Designing a nanobody against glyceraldehyde dehydrogenase medium chain

The target is the glyceraldehyde dehydrogenase medium chain (cutB) from Sulfolobus acidocaldarius.

Target sequence: MYPPEFSYVRAESLQEALKFLEGNDNTRPLAGGQSLIPMLKLRVLSPDYILDINRLNELNYVKTSLNGVSIGALTRYHDILSNDIVKSKVPLMHHATRTIGDMQVRNMGTIGGAISNADPASDMPVVLTALNATIILSSASGSRSVKALDFFKGPFTTDTNKGELVTQIEVPVLDGYKTVYKKVVRRAGDYALASVALAIKLKGNEIEDIKLAYGGVHDKPFRAMEVEKNVIGKKLNDDLVKDIASKVSSQINPPSDHRGSSWYRREVVKVLTMKAFKEVA

Starting nanobody, numbered sequentially along the chain: QVQLVESGGGVVQPGRSLRLSCAASGFTFSDYYMGWYRQAPGKQRELVAYIYGSSGSTYYADSVKGRFTISRDNSKNTMYLQMNSLKPEDTAVYYCARGDYSLPDYFDYWGQGTQVTVSS

Modelled complex:
Amino acid sequence: MYPPEFSYVRAESLQEALKFLEGNDNTRPLAGGQSLIPMLKLRVLSPDYILDINRLNELNYVKTSLNGVSIGALTRYHDILSNDIVKSKVPLMHHATRTIGDMQVRNMGTIGGAISNADPASDMPVVLTALNATIILSSASGSRSVKALDFFKGPFTTDTNKGELVTQIEVPVLDGYKTVYKKVVRRAGDYALASVALAIKLKGNEIEDIKLAYGGVHDKPFRAMEVEKNVIGKKLNDDLVKDIASKVSSQINPPSDHRGSSWYRREVVKVLTMKAFKEVA
Amino acid sequence: QVQLVESGGGVVQPGRSLRLSCAASGFTFSDYYMGWYRQAPGKQRELVAYIYGSSGSTYYADSVKGRFTISRDNSKNTMYLQMNSLKPEDTAVYYCARGDYSLPDYFDYWGQGTQVTVSS
Repeated sequence: MYPPEFSYVRAESLQEALKFLEGNDNTRPLAGGQSLIPMLKLRVLSPDYILDINRLNELNYVKTSLNGVSIGALTRYHDILSNDIVKSKVPLMHHATRTIGDMQVRNMGTIGGAISNADPASDMPVVLTALNATIILSSASGSRSVKALDFFKGPFTTDTNKGELVTQIEVPVLDGYKTVYKKVVRRAGDYALASVALAIKLKGNEIEDIKLAYGGVHDKPFRAMEVEKNVIGKKLNDDLVKDIASKVSSQINPPSDHRGSSWYRREVVKVLTMKAFKEVA
Repeated sequence: QVQLVESGGGVVQPGRSLRLSCAASGFTFSDYYMGWYRQAPGKQRELVAYIYGSSGSTYYADSVKGRFTISRDNSKNTMYLQMNSLKPEDTAVYYCARGDYSLPDYFDYWGQGTQVTVSS
């Protein structure tokens, strides 16, 4: 079966892009080079229009903001990796970006493209879920904010309405937290079989606050909120970490695919959890 | 060998119902999410619904939400699409597909499709 025909359109401004999306329902925005080629080959999600937004330099930035760090949706991964603001203020994101591999993703991928694609095994959605970042959705009629916990709805599914485009991500700065991102891959640079993002604030050995999220092991990034609440005020030790690992492993719903089985992913989650806490202890 | 076989298509009047079935073999069915897609004449193939894993999280395209229900019976290796209040716009070939959890927009196996025609 041959790919269907499509029309290529390039936007020169954000307003132009948003107006085009308002008027043309079956349109896929192109941000970087990566997300569109598999869809065209599959014919299942082939658009009538490909809207190229790569020229929208107004969406390519990293800035400090009142509430944290603001990142434009077209900011490339390699720019995030090398950015001093991200390194110093959002080390969890920096560490996760370092794990993104050599398969063109770092040089071609954008943060907006990654989260709009919403692959359950992708690194950036896990980081944003752990931080409960704010995602800005813009349309021709205005903009709205959605928290990462409410944005990812399921496999390849987001809270994006018709005519909306992700334009900005606002990430909180977590002063006093230790952070770690870990993943297990079949091959270096691949999407994760399983991943963990941990941000923890300790008062002595007591857990003052904790943010714990997982990728590759649920239909969307999994935030272990019940476990987080239950461990506040407890002393961090090996027995508590084993209990956390066991509880999280029982709460996930990992799939099977060509990368790994459901049962293997459950075991990997236990090991990843223990390794993540060891690194921050 | 992975096989997906759709059935249950037919010709019906507007407002009536049909139930599609997808019989799966050659893999551990309960470990995979599954989808229904459709392709109307002269149009591109589009997502209708997904159903995830054994616990059954679901997603529906806006055009069918509230009218269509996706389900699965893992003991029978079968996925279903209950299509109520059918409209002429629902006329299409309906495809069963197995989703690849790790790759966005990738479905590694497809059925041959079943025709649904809604006309007065």

Every structure and outcome here is a computed prediction about the interface, and none comes from a laboratory measurement.

1. The D31H+Y33I+Y101S change is predicted to be neutral for binding. Neither the starting nanobody nor this variant, altered in its CDR1 and CDR3 loops, settles into a credible position on the target, so there are no contacts to compare. The starting design remains the current lead.

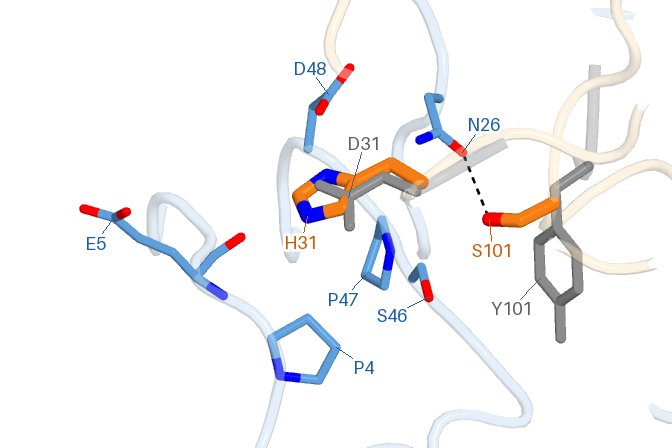
Y101S and D31H are shown near target P4, N26 and P47, with the old binder overlaid on the new pose, old side chains gray, new ones orange and target residues blue. Here and below, any dashes link polar atoms that lie close in one sampled model; the text follows the consensus of the predictions, so the two can differ.

2. The predicted outcome of D100W+Y101R is no real change in binding. These replacements make CDR3 bulkier and more positive, but its placement stays just as uncertain, and neither is kept.

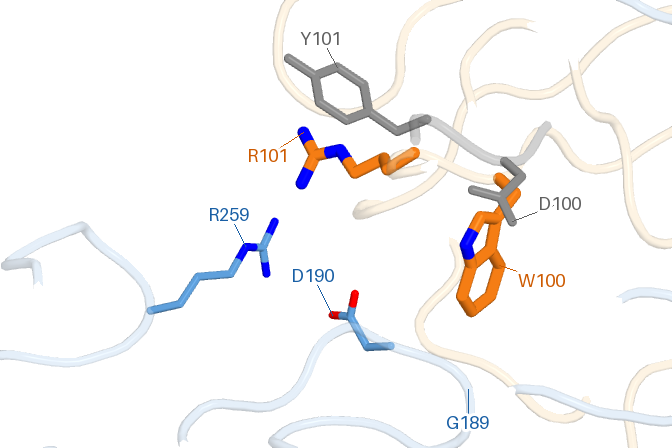
Y101R and D100W appear near target G189, D190 and R259, with the old binder overlaid on the new pose.

3. For the Y50W+S54N+Y101W variant, the predicted strength of binding grows greatly. A defined pose emerges, with binder W101 in CDR3 lying against target P120, P155 and P255. Proline rings offer nonpolar surfaces that suit a broad aromatic side chain. In CDR2, N54 only grazes target N253, and W50 makes no lasting contact. W101 is the most visible contributor, but the others could help by shaping the binder, so the credit cannot be divided. This variant becomes the current lead.

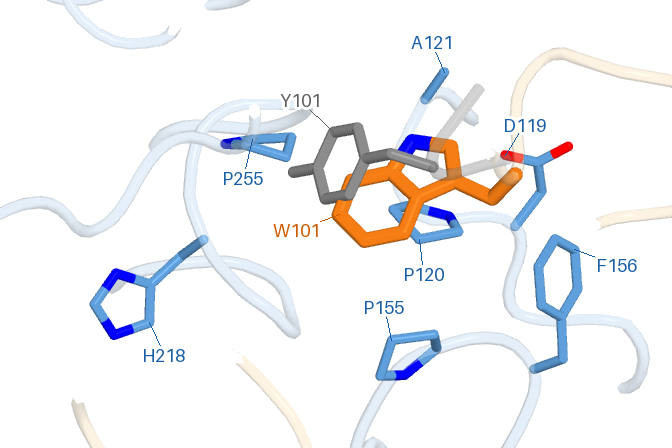
Y101W is shown among target P120, P155, F156 and P255.

4. The D31N+Y32T+W101L change is expected to hurt binding. In CDR1, N31 keeps the backbone hydrogen bond to target S256 but loses the additional hydrogen bond made by D31, and rests against target S262 instead. Binder T32 only brushes S256, where the tyrosine packed. Binder L101 trades target P255 for F156, while binder Q44 and W50 pick up target R43 and G154, respectively. A looser hold on S256 may outweigh these new contacts. The current lead stands.

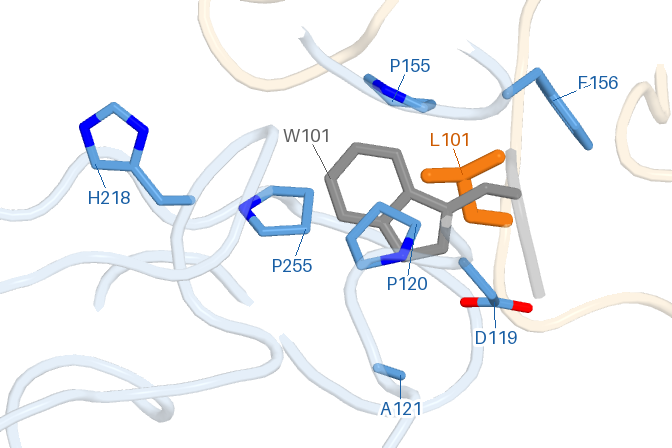
W101L is shown beside target P120, P155, F156 and P255.

5. The computed outcome of D31T+Y52D+D100S+S102W is a large loss of binding. The variant has no reliable pose and is dropped. In the current lead, binder D31 hydrogen-bonds to target S256, and binder D100 and S102 to target H258. Binder Y52 lies against target P155, H218 and D219, so an aspartate there would remove a ring and bring like charges together. Any of these disruptions could be responsible.

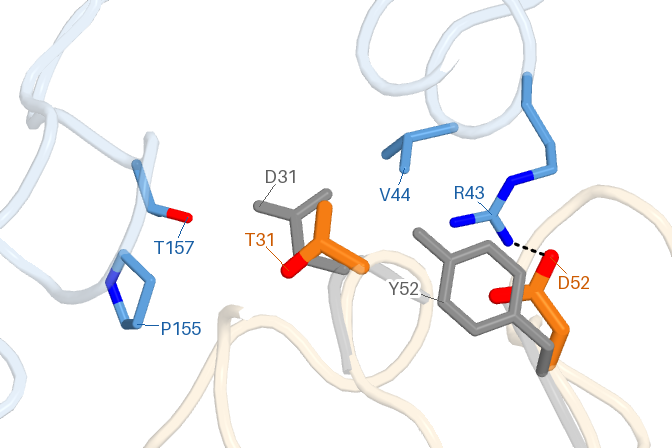
Y52D and D31T appear near target R43, V44, P155 and T157, with the old binder overlaid on the new pose.

6. For the G53P+N54D+S55G variant, the modelled strength of binding shrinks sharply. The old CDR2 residues only skim target N253 and D219, so lost contacts hardly explain why the pose becomes unreliable. An altered loop shape or repulsion between binder D54 and target D219 might. The current lead is unchanged.

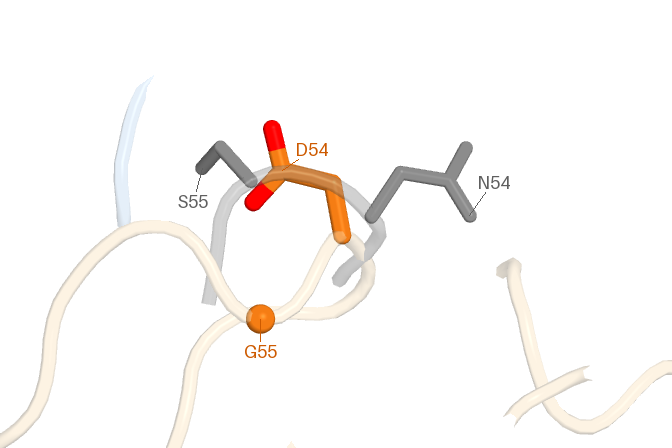
S55G and N54D are shown with the old binder overlaid on the new pose and no target residue near enough to draw.

7. The G53P+N54S+S55G+W101L change is predicted to help binding. Binder P53 now rests on target P255, binder S54 hydrogen-bonds to target N253, and G55 has no steady partner. Binder L101 sits against target P120 and F156. Nearby, binder Y33 gains packing with target P155 and P255, and binder Y52 bonds to the backbone of target D219. Since P53 and G55 also appear in step 6, aspartate at 54 becomes a likelier cause of that loss, although position 101 differs too. This variant becomes the current lead.

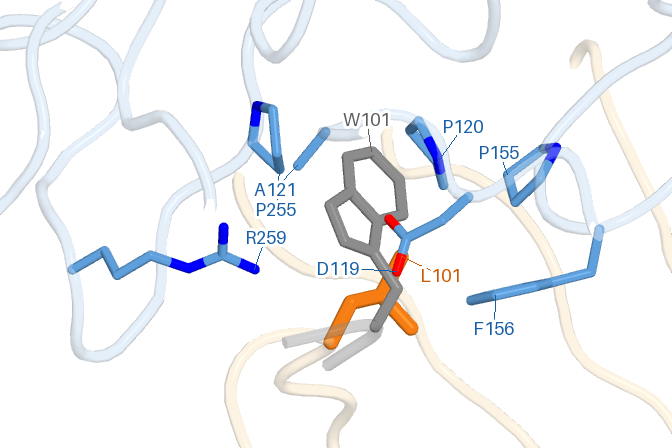
W101L is shown with target P120, P155, F156 and P255.

8. The expected outcome of G99S+L101W is no real change in binding. Binder position 99 makes no persistent contact either way, and W101 keeps target F156 while exchanging P120 for P155. This nonpolar patch seems to accept either leucine or tryptophan. Neither replacement is carried forward.

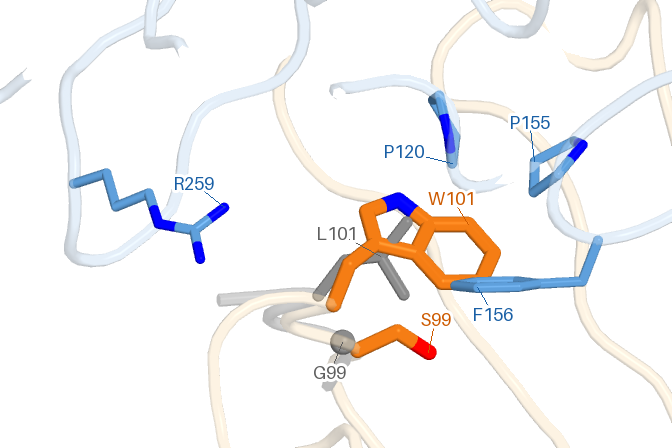
L101W and G99S are shown near target P120, P155, F156 and R259.

9. For the S57N+L101W variant, the predicted strength of binding shrinks greatly. In CDR2, N57 packs against and hydrogen-bonds to target D219, just as serine does. Binder W101 keeps target P120 but leaves F156 for P255, and binder Y106 loses target V44. Because tryptophan is tolerated in step 8, suspicion falls on the larger asparagine shifting the pose, though the contacts do not fully explain so large a loss. The current lead stays.

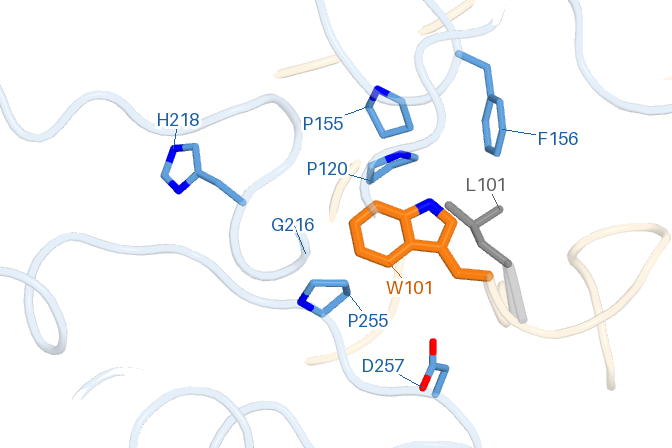
L101W is shown among target P120, P155, F156 and P255.

10. The D31Q+D100S change is computed to hurt binding severely. No dependable pose remains, and the variant is discarded. In the current lead, binder D31 hydrogen-bonds to target S256, and binder D100 to both the backbone and side chain of target H258. D100 also sits near the like-charged target D257, but any relief from removing that repulsion seems outweighed by lost hydrogen bonds. The separate cost of each replacement is unknown.

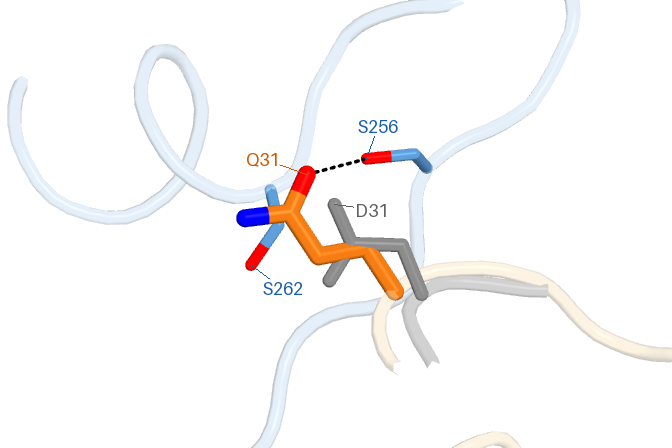
D31Q is shown beside target S256 and S262.

11. The predicted outcome of D105S+Y106W is a gain in binding. In CDR3, D105 lay against target L42, whereas S105 just grazes target V44. Binder W106 meets target V44 and F156 as the tyrosine did, and binder L101 shifts from target P120 to P155. The larger ring may cover this nonpolar surface better, though removing the charge could also matter. Both replacements enter the current lead.

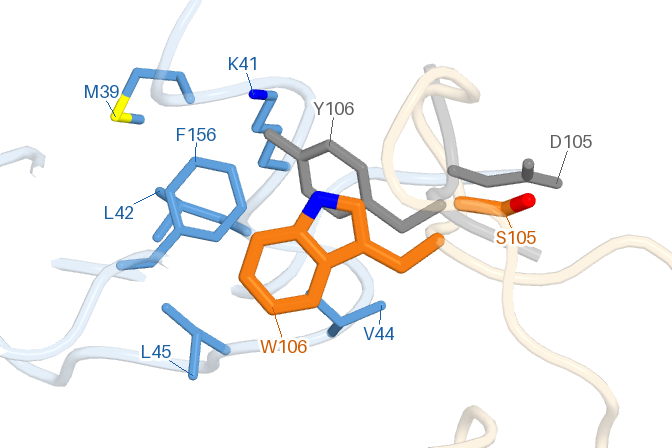
Y106W and D105S are shown near target L42, V44, L45 and F156.

12. For the L101F+S102N+S105D variant, the expected strength of binding shrinks slightly. Binder F101 retains target P155 and F156. Binder N102 swaps serine's hydrogen bond to target H258 for bonds to D257 and R259, and binder D105 forms a salt bridge with target R43. These attractive-looking contacts do not explain the dip, though polar groups must shed water to pair up and may gain little overall. The current lead holds.

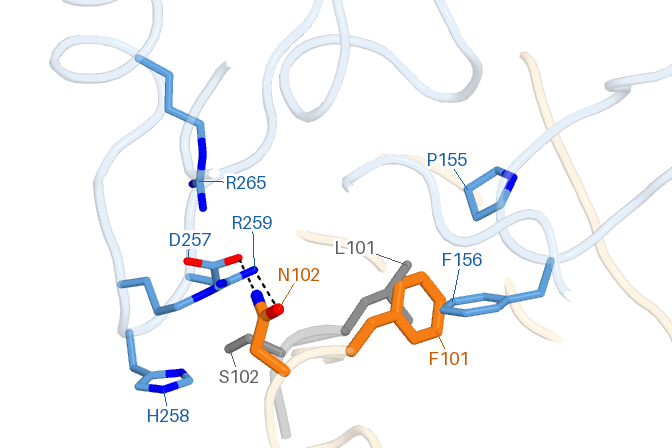
S102N and L101F are shown with target P155, F156, D257, H258 and R259.

13. The S102T change is predicted to be neutral for binding. Threonine preserves the hydroxyl group, the hydrogen bond to target H258 and the contact with R259. It adds packing against H258, and binder Q44 reaches target M1, Y2 and P3, without evident benefit. Serine stays.

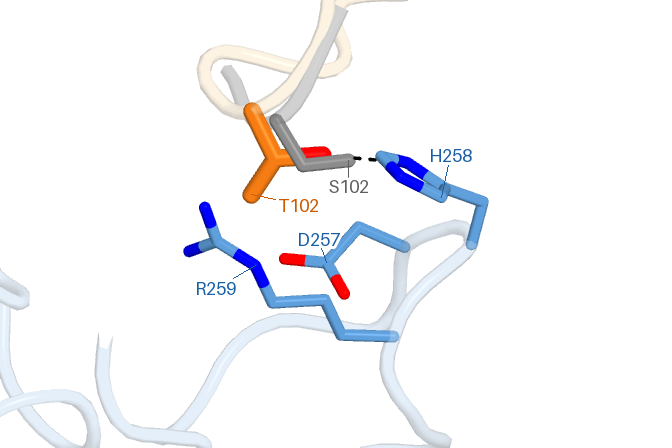
S102T is shown beside target D257, H258 and R259.

14. The modelled outcome of L101F+L103F is no real change in binding. Binder F101 keeps target F156 but loses P155, and binder F103 lies against target H258 as leucine does. Binder D100 and S102 lose their hydrogen bonds to the H258 side chain, while S102 gains one to its backbone and binder Y52 one to the backbone of target H218. These shifts may cancel, and neither replacement is kept.

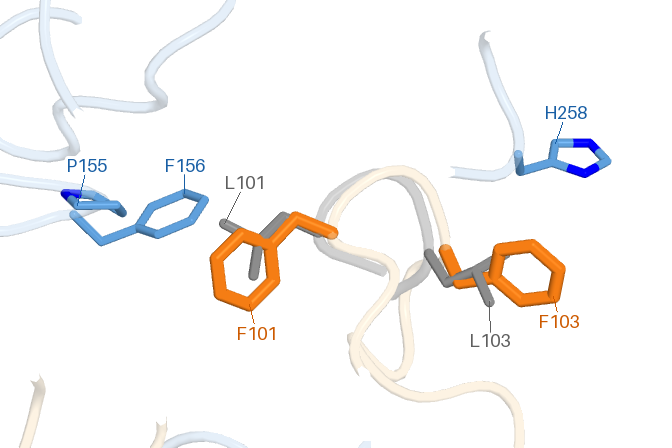
L101F and L103F are shown near target P155, F156 and H258.

The best design overall comes from step 11 and differs from the start by Y50W+G53P+S55G+Y101L+D105S+Y106W. It is predicted to bind far better than the starting nanobody, with moderate confidence in its interface.

Final sequence: QVQLVESGGGVVQPGRSLRLSCAASGFTFSDYYMGWYRQAPGKQRELVAWIYPSGGSTYYADSVKGRFTISRDNSKNTMYLQMNSLKPEDTAVYYCARGDLSLPSWFDYWGQGTQVTVSS

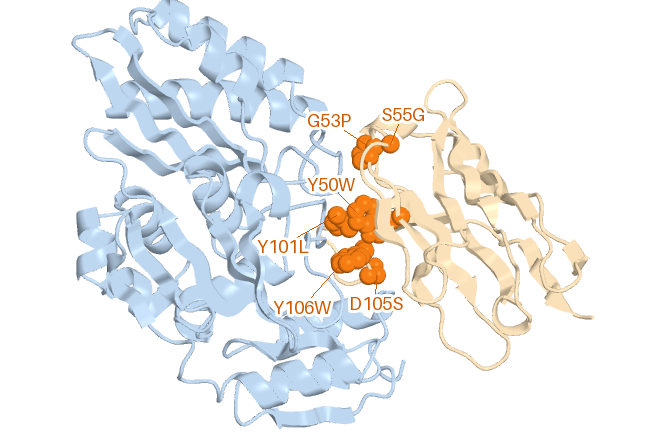
The whole final complex shows the target in pale blue, the binder in pale orange and the side chains that differ from the start as orange spheres.

The predictions favor a binder that covers the target's nonpolar loop surfaces and hydrogen-bonds alongside them. Binder Y33, W50 and P53 place rings against the patch formed by target P155 and P255. Binder position 101 suits a hydrophobic side chain near target P155 and F156, with leucine sufficient and aromatics offering no clear advantage. Binder W106, paired with a small, neutral S105, is favored against target V44 and F156.

For the polar contacts, the predictions favor aspartate at binder 31 for target S256, aspartate at 100 and serine or threonine at 102 for target H258, and tyrosine at 52 and serine at 57 near target D219. They caution against replacing both aspartates, adding acids at binder 52 or 54, and putting asparagine at 57, although each warning rests on combined replacements. Extra contacts, even a salt bridge, do not by themselves ensure better predicted binding.